Q: The target is a bacterial thioesterase superfamily protein, with this sequence: MRSIPKLNLNEFPYITHDKLRYGDTDKQGHVNNAVFTTFYETGRVEIVYEPKHHILNENCSFVIAHIEMNFIAEIHWPGKLEIGTGITKIGNSSVTFLQSLYQDGKLVSTSESVLVQVNNDTKKSEALSEDSKNRLEKYMMNR

The starting minibinder is: GEDLLEKLSKGSFSLSQIMGELISQIPEEDPEEQKKQLAAKAQELFEKHPSYMAIFGSEINYEAMADFYLDKAEENNLTLKETAEFAKNF

In silico complex, binder last:
Amino acid sequence: MRSIPKLNLNEFPYITHDKLRYGDTDKQGHVNNAVFTTFYETGRVEIVYEPKHHILNENCSFVIAHIEMNFIAEIHWPGKLEIGTGITKIGNSSVTFLQSLYQDGKLVSTSESVLVQVNNDTKKSEALSEDSKNRLEKYMMNR
Amino acid sequence: GEDLLEKLSKGSFSLSQIMGELISQIPEEDPEEQKKQLAAKAQELFEKHPSYMAIFGSEINYEAMADFYLDKAEENNLTLKETAEFAKNF
Repeated sequence: MRSIPKLNLNEFPYITHDKLRYGDTDKQGHVNNAVFTTFYETGRVEIVYEPKHHILNENCSFVIAHIEMNFIAEIHWPGKLEIGTGITKIGNSSVTFLQSLYQDGKLVSTSESVLVQVNNDTKKSEALSEDSKNRLEKYMMNR
Repeated sequence: GEDLLEKLSKGSFSLSQIMGELISQIPEEDPEEQKKQLAAKAQELFEKHPSYMAIFGSEINYEAMADFYLDKAEENNLTLKETAEFAKNF
């Protein structure tokens, strides 16, 4: 099925965090699977949507074309998650991410995804600029 | 075969496995119709399962999902049947 590597947080070129909200817990006191995606999203958007990074083309958005996730352990409130994010491939209009989530040093989830830049008017994929591709290189895994 | 919903509840979510199963259900037709049918099947499936829709949040795009898997098959000159197996193991 899926073979996503289990890495230590410090192997990721980009590390951030996000705080758990009480409302993230379900009836059984567990953080539901949808919240995992929100934390992964934080890691990706801090790279590709951050205005200072200048990645996104004018009038474009990123959408998910492919995603795999493993839910290895439960997440508990209160606390925060550490988010490791790296890039494994920069395509013509796409970026392939490898990510993992950690709580208190423990690996709780792994993920691989492909995001595609699309033009908001045409709804078609739009190529990343050469400058954007160059700026994304610093986030490549295996430095 | 193993129930698709049960597979996803076993601690993983695999879009490639879902799309591979859906590709096996579309008829052999021209590529544009195949993309439309695959996107529609993905939308129908995910709308029945809100937990799956939540995985994508605001980044959901059924056409991009369909394009991704079917374009990969075209790049490799795969038949539709070969594409379903390719996607399941992607």

A: Every structure and change in binding here is a computed prediction, not a laboratory measurement.

Q: Do the binder substitutions S12R, F13I and E33N give the target a stronger partner?

A: No, a weaker one is predicted, so the starting design remains the parent sequence, the best so far on which each variant is built. The binder's Phe13 rests against target Ile67; isoleucine keeps the backbone hydrogen bond to target Met69 but trades Ile67 for Phe71. Binder Arg12 leans on target Met1, and position 33 has no steady contact either way. Binder Ile55 and Phe56 also lose some packing, suggesting a loosened hydrophobic patch.

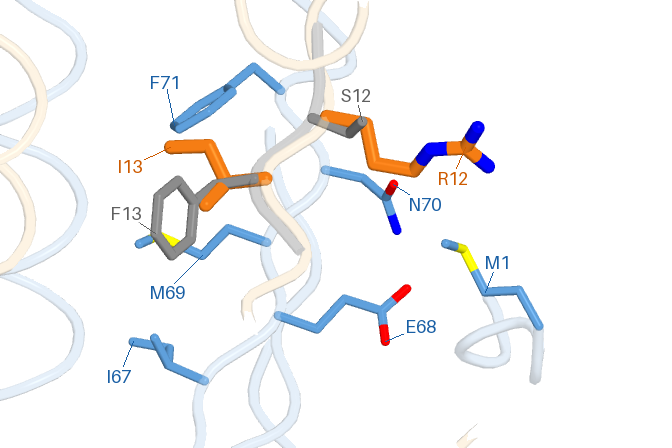
F13I and S12R near target Met1, Ile67, Met69 and Phe71, with old side chains gray, new ones orange and target residues blue. The close-ups each come from a single predicted structure, whose polar contacts are dashed; the text follows the consensus of the predictions, so the two can differ.

Q: Is binding lost with Q17F, E59M and Y69F?

A: No, it's predicted to be preserved, and the parent sequence stays. Binder Glu59 forms a salt bridge with target Arg44 but sits near the like-charged Glu41. Methionine gives up both attraction and repulsion and lies against target Glu41, Tyr49, Val63 and Ile64, perhaps an even trade. Binder Phe69 loses the tyrosine's hydrogen bond to target His66, and binder Phe17 leaves target Met1.

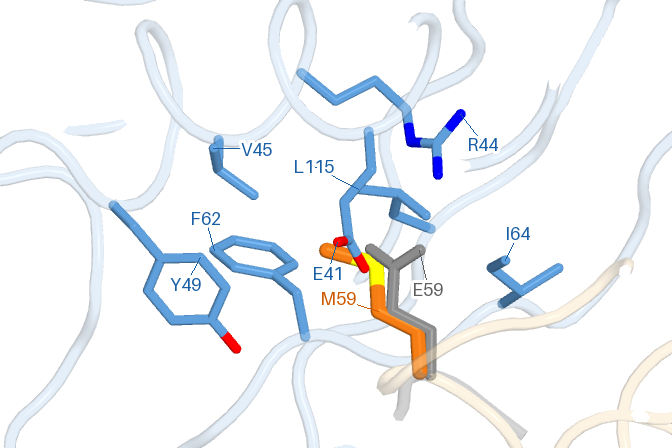
E59M with target Glu41, Arg44, Tyr49 and Ile64.

Q: Say whether G11I with I55E raises binding.

A: It doesn't; it lowers predicted binding sharply. In the parent sequence, binder Gly11 bonds to the backbone of target Phe71, and binder Ile55 sits against target Thr37 and Met69. The variant cannot be placed reliably, so its contacts are unknown. Burying a charge or replacing a flexible glycine could each be costly.

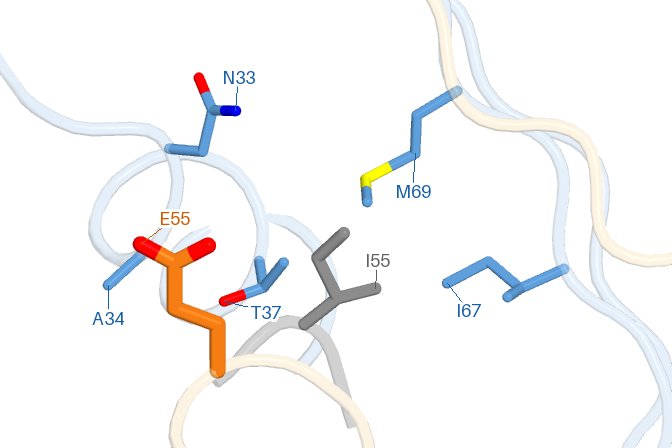
I55E with target Asn33, Ala34, Thr37, Ile67 and Met69.

Q: Do G11M and S12Y make a stronger partner than the parent sequence?

A: No, a weaker one is expected. Binder Met11 keeps the backbone bond to target Phe71. Where binder Ser12 only grazes the surface, tyrosine meets target Met1, Arg2 and Asn70 and hydrogen-bonds to Glu68. These added contacts don't explain the decline.

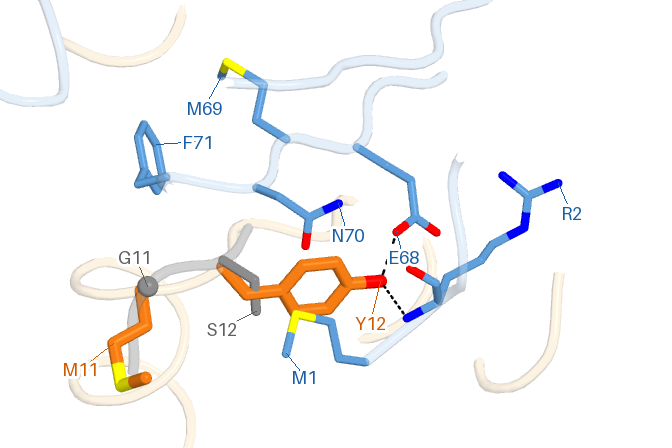
S12Y and G11M with target Met1, Arg2, Glu68, Asn70 and Phe71.

Q: Is binding lost with L15F and A54N?

A: Yes, predicted binding declines steeply. Binder Leu15 lies over target His66 and Ile67, and phenylalanine spreads onto Ile64 and Ala65 too. However, binder Ser14 and Ser16 lose their hydrogen bonds to target Glu68, so the larger ring may displace its neighbours. Binder Asn54 also loses alanine's light touch on target Ala34 and Thr37.

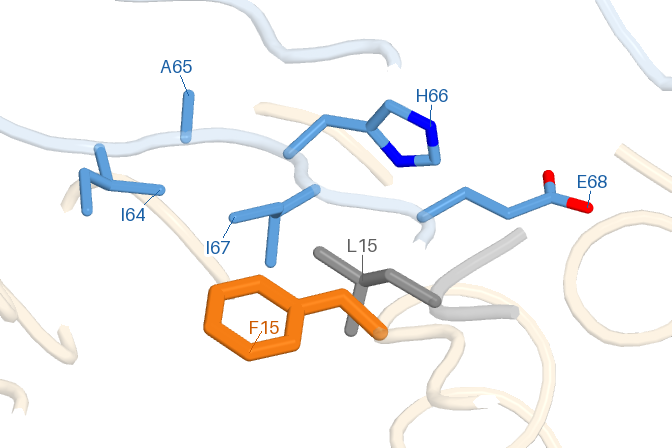
L15F beside target Ile64 through Glu68.

Q: Say whether S12F, S14R and F68V raise binding.

A: They don't; computed binding is flat, and none is carried forward. Binder Arg14 replaces serine's hydrogen bond to target Glu68 with a salt bridge and also bonds to target Asn70 and the Met69 backbone. Binder Val68 keeps target Ala65 but, unlike phenylalanine, misses His66 and Val114. Position 12 still only skims the target. Gains and losses may cancel.

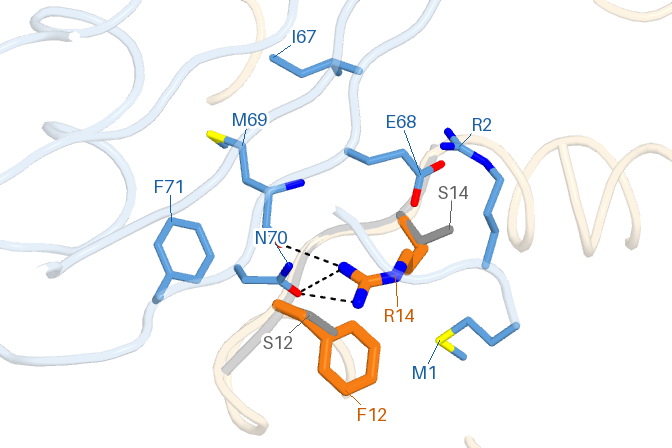
S14R and S12F with target Met1, Glu68, Met69 and Asn70.

Q: Does the target get a stronger partner from G11N, L15F and I55P?

A: No, a far weaker one is predicted. Binder Phe15 again reaches target Ile64, and again the flanking serines let go of target Glu68, which adds to the suspicion that the ring fits poorly. Proline at binder position 55 trades target Met69 for Ala34 and, lacking a backbone hydrogen-bond donor, may disturb its helix. Binder Asn11 retains the bond to target Phe71.

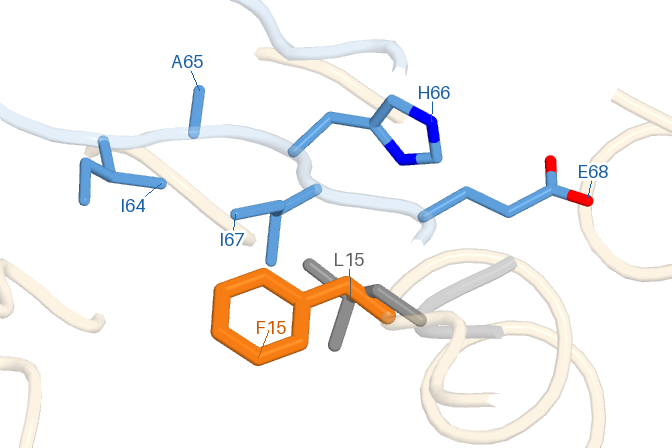
L15F with target Ile64, His66, Ile67 and Glu68.

Q: Is binding lost with M65Y and F68T?

A: Yes, modelled binding falls a long way. In the parent sequence, binder Met65 brushes target Ile64 and Ala65, while binder Phe68 covers target Ala65, His66 and Val114. No dependable arrangement emerges for the variant. Since the similarly small valine is tolerated at 68 in another combination, threonine's polarity or tyrosine's bulk at 65 may matter more than the missing ring.

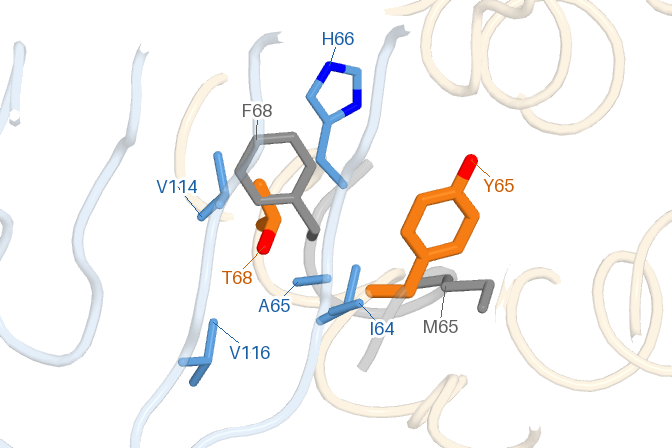
F68T and M65Y with target Ile64, Ala65, His66 and Val114.

Q: Say whether S14Y with I55H raises binding.

A: It doesn't; it lowers it in the prediction. Binder Tyr14 lies along target Glu68 but hydrogen-bonds to Asn70 instead. Binder His55 touches target Phe71 and bonds through its backbone to Thr37, giving up isoleucine's packing against Thr37 and Met69. A polar ring may suit this largely greasy patch less well.

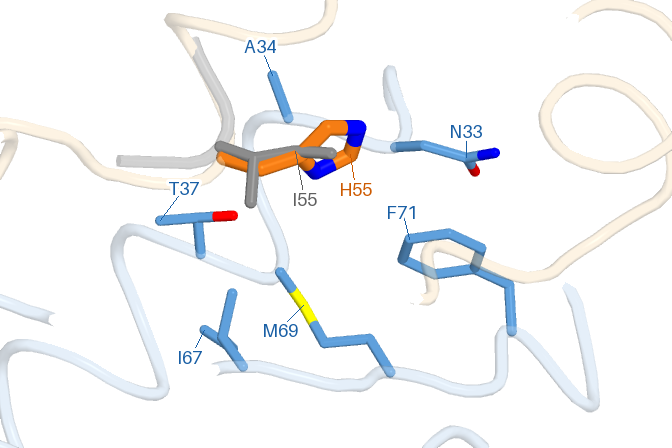
I55H with target Thr37, Met69 and Phe71.

Q: Do Q17L and F68Y give the target a stronger partner?

A: Yes, a stronger partner is predicted, and this variant becomes the parent sequence. Binder Tyr68 covers target Ala65, His66 and Val114 just as phenylalanine does, while binder Leu17 touches target Met1 more lightly than glutamine. Elsewhere, binder Glu59 loses both the repulsion from target Glu41 and the salt bridge to Arg44, and binder Ile55 loses its packing against target Thr37. The contacts offer no clear reason for the gain.

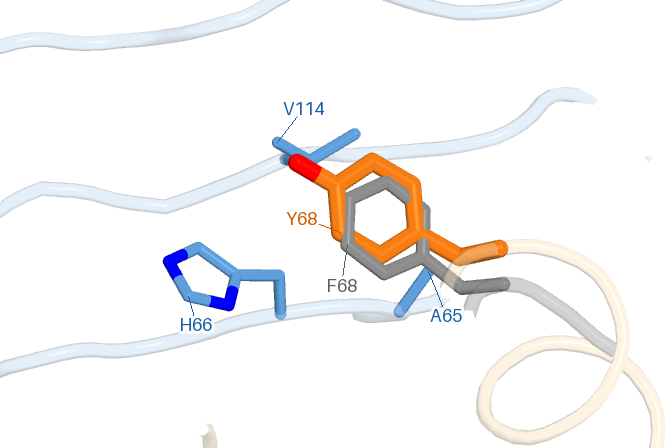
F68Y with target Ala65, His66 and Val114.

Q: Is binding lost with F13M, A54R and N89L?

A: Yes, it's predicted to drop far below that of the new parent sequence. Binder Met13 contacts target Met69 and Phe71 but leaves Ile67, and binder Phe56 parts from target Ile64, echoing the F13I variant. Binder Arg54 finds no steady partner, while binder Leu89 gains a backbone bond to target Arg2. Losing the ring at 13 is a plausible cause, though it isn't isolated.

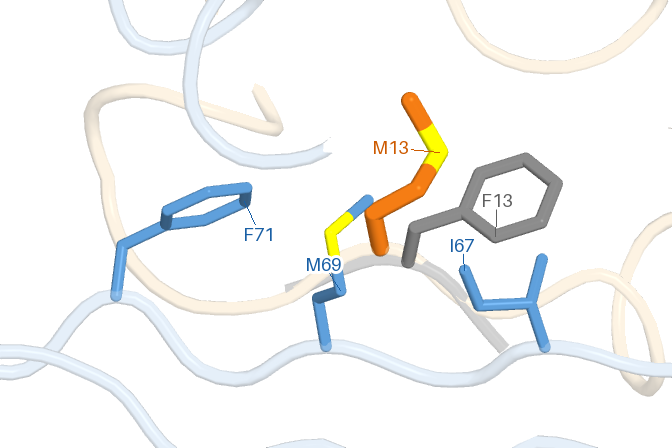
F13M with target Ile67, Met69 and Phe71.

Q: Say whether I55M, F56L and N61S raise binding.

A: They do in the prediction, and all three enter the parent sequence. Binder Ile55 by now rests on target Ile67; the longer, flexible methionine reaches target Asn33, Ala34, Met69 and Phe71, keeping the backbone bond to Thr37. Binder Leu56 only grazes target Ile64 and Ile67, which phenylalanine presses against, and binder Ser61 keeps target Val63. Binder Phe13 adds target Met69 and Phe71, and the backbone of binder Ser58 bonds to target Glu41. The hydrophobic cluster seems to fit better as a whole, with no one substitution earning the credit.

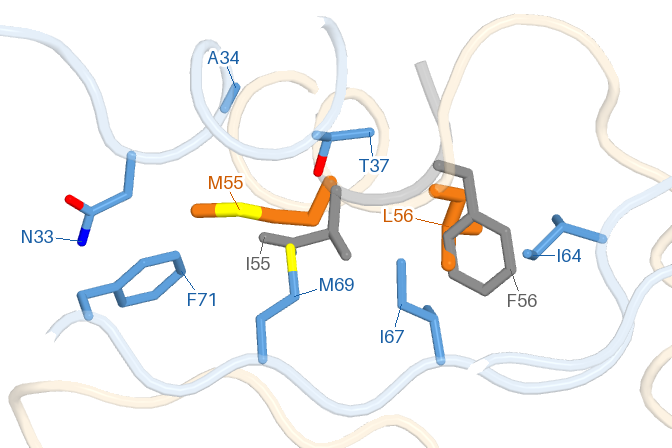
I55M and F56L with target Asn33, Ala34, Thr37, Ile67, Met69 and Phe71.

Q: Do L15S and I60A make a stronger partner than this parent sequence?

A: No, a weaker one is expected. Binder Ser15 replaces leucine's packing against target His66 and Ile67 with hydrogen bonds, which must compete with water. Binder position 60 hardly reaches target Ile64 either way, but binder Glu59 loses contact with target Val63. Either substitution could contribute.

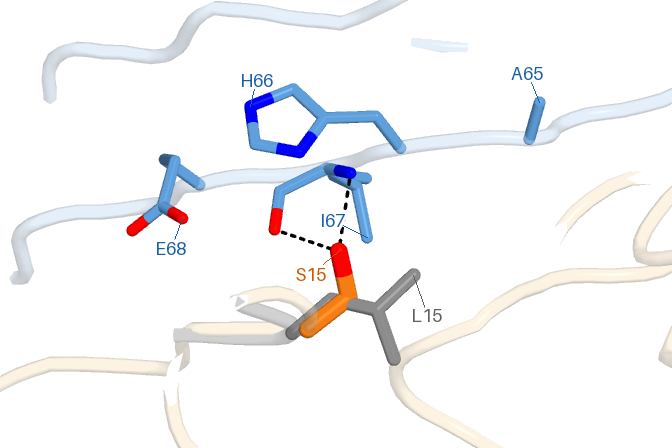
L15S with target Ala65, His66, Ile67 and Glu68.

Q: Is binding lost when L15S comes with F90M?

A: No, predicted binding is preserved, and the parent sequence is unchanged. Binder Ser15 makes the same hydrogen bonds, and binder Met90 gains a backbone bond to target Arg2, which phenylalanine merely brushes. Serine can therefore be tolerated at 15: I60A may account for the previous decline, or F90M may offset a cost here.

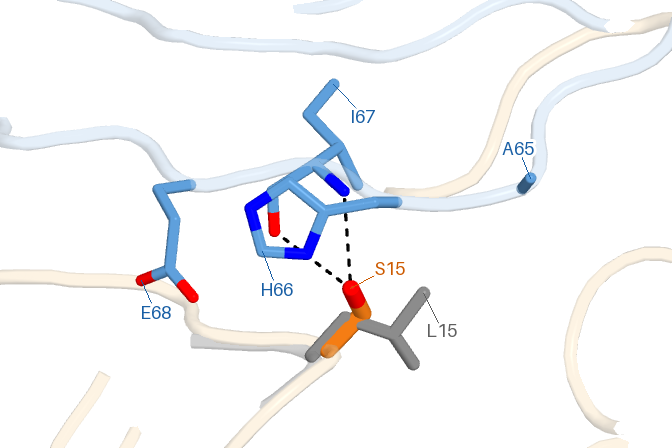
L15S beside target Ala65 through Glu68.

Q: Say whether L17I, E59D and S61A raise binding.

A: They don't; modelled binding is flat, so the parent sequence stands. The shorter binder Asp59 loses glutamate's hydrogen bond and packing with target Tyr49 but keeps the backbone bond to target Ile64. Binder Ala61 still meets target Val63, and binder Ile17 leaves target Met1. As with E59M, this suggests that the backbone at 59 matters more than the side chain.

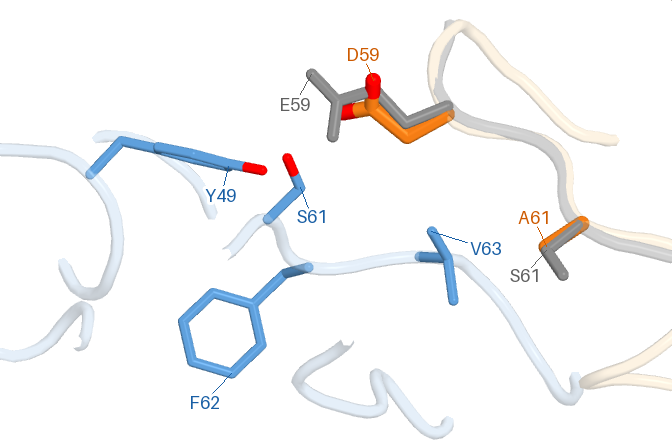
E59D and S61A with target Tyr49, Ser61, Phe62 and Val63.

Q: Do F13K and L56F give the target a stronger partner?

A: No, a much weaker one is predicted. Binder Lys13 keeps its backbone bond and touches target Phe71, but loses the ring's packing against Ile67 and Met69, which binder Phe56 now contacts. Binder Ser14, Leu15 and Ser16 all lose hydrogen bonding to target Glu68. A charge in this hydrophobic patch is probably unfavorable, though restoring Phe56 may contribute.

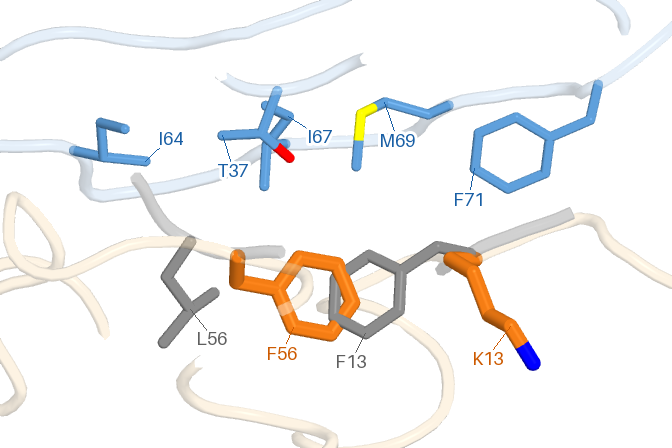
F13K and L56F with target Ile67, Met69 and Phe71.

Q: Which design is best overall?

A: The one carrying Q17L, I55M, F56L, S61 in place of Asn61, and F68Y. It is predicted to bind far better than the start, with a confidently modelled interface. Its sequence is: GEDLLEKLSKGSFSLSLIMGELISQIPEEDPEEQKKQLAAKAQELFEKHPSYMAMLGSEISYEAMADYYLDKAEENNLTLKETAEFAKNF

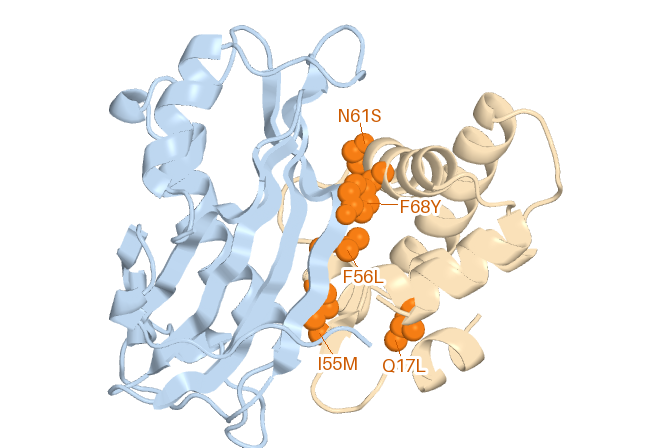
The whole final complex, with the target pale blue, the binder pale orange and side chains that differ from the start as orange spheres.

Q: What does this target want from a binder?

A: The predictions favor backbone pairing along the target's strand, from binder positions 11, 13, 15 and 59 to target Phe71, Met69, Ile67 and Ile64 respectively. Around that, they favor hydrophobic side chains of the right shape: an aromatic binder Phe13 over target Ile67, Met69 and Phe71, and a flexible binder Met55 sharing that patch, accompanied by Leu56. Binder Ser14 and Ser16 supply hydrogen bonds to target Glu68, while binder Tyr68 covers target Ala65, His66 and Val114. The side chains at binder positions 17, 59 and 61 appear more forgiving.

The predictions disfavor replacing binder Phe13 or Gly11, enlarging Leu15 to phenylalanine, putting a charged or polar residue or proline at 55, and combining M65Y with F68T. Each of these lessons is an inference from substitutions made together.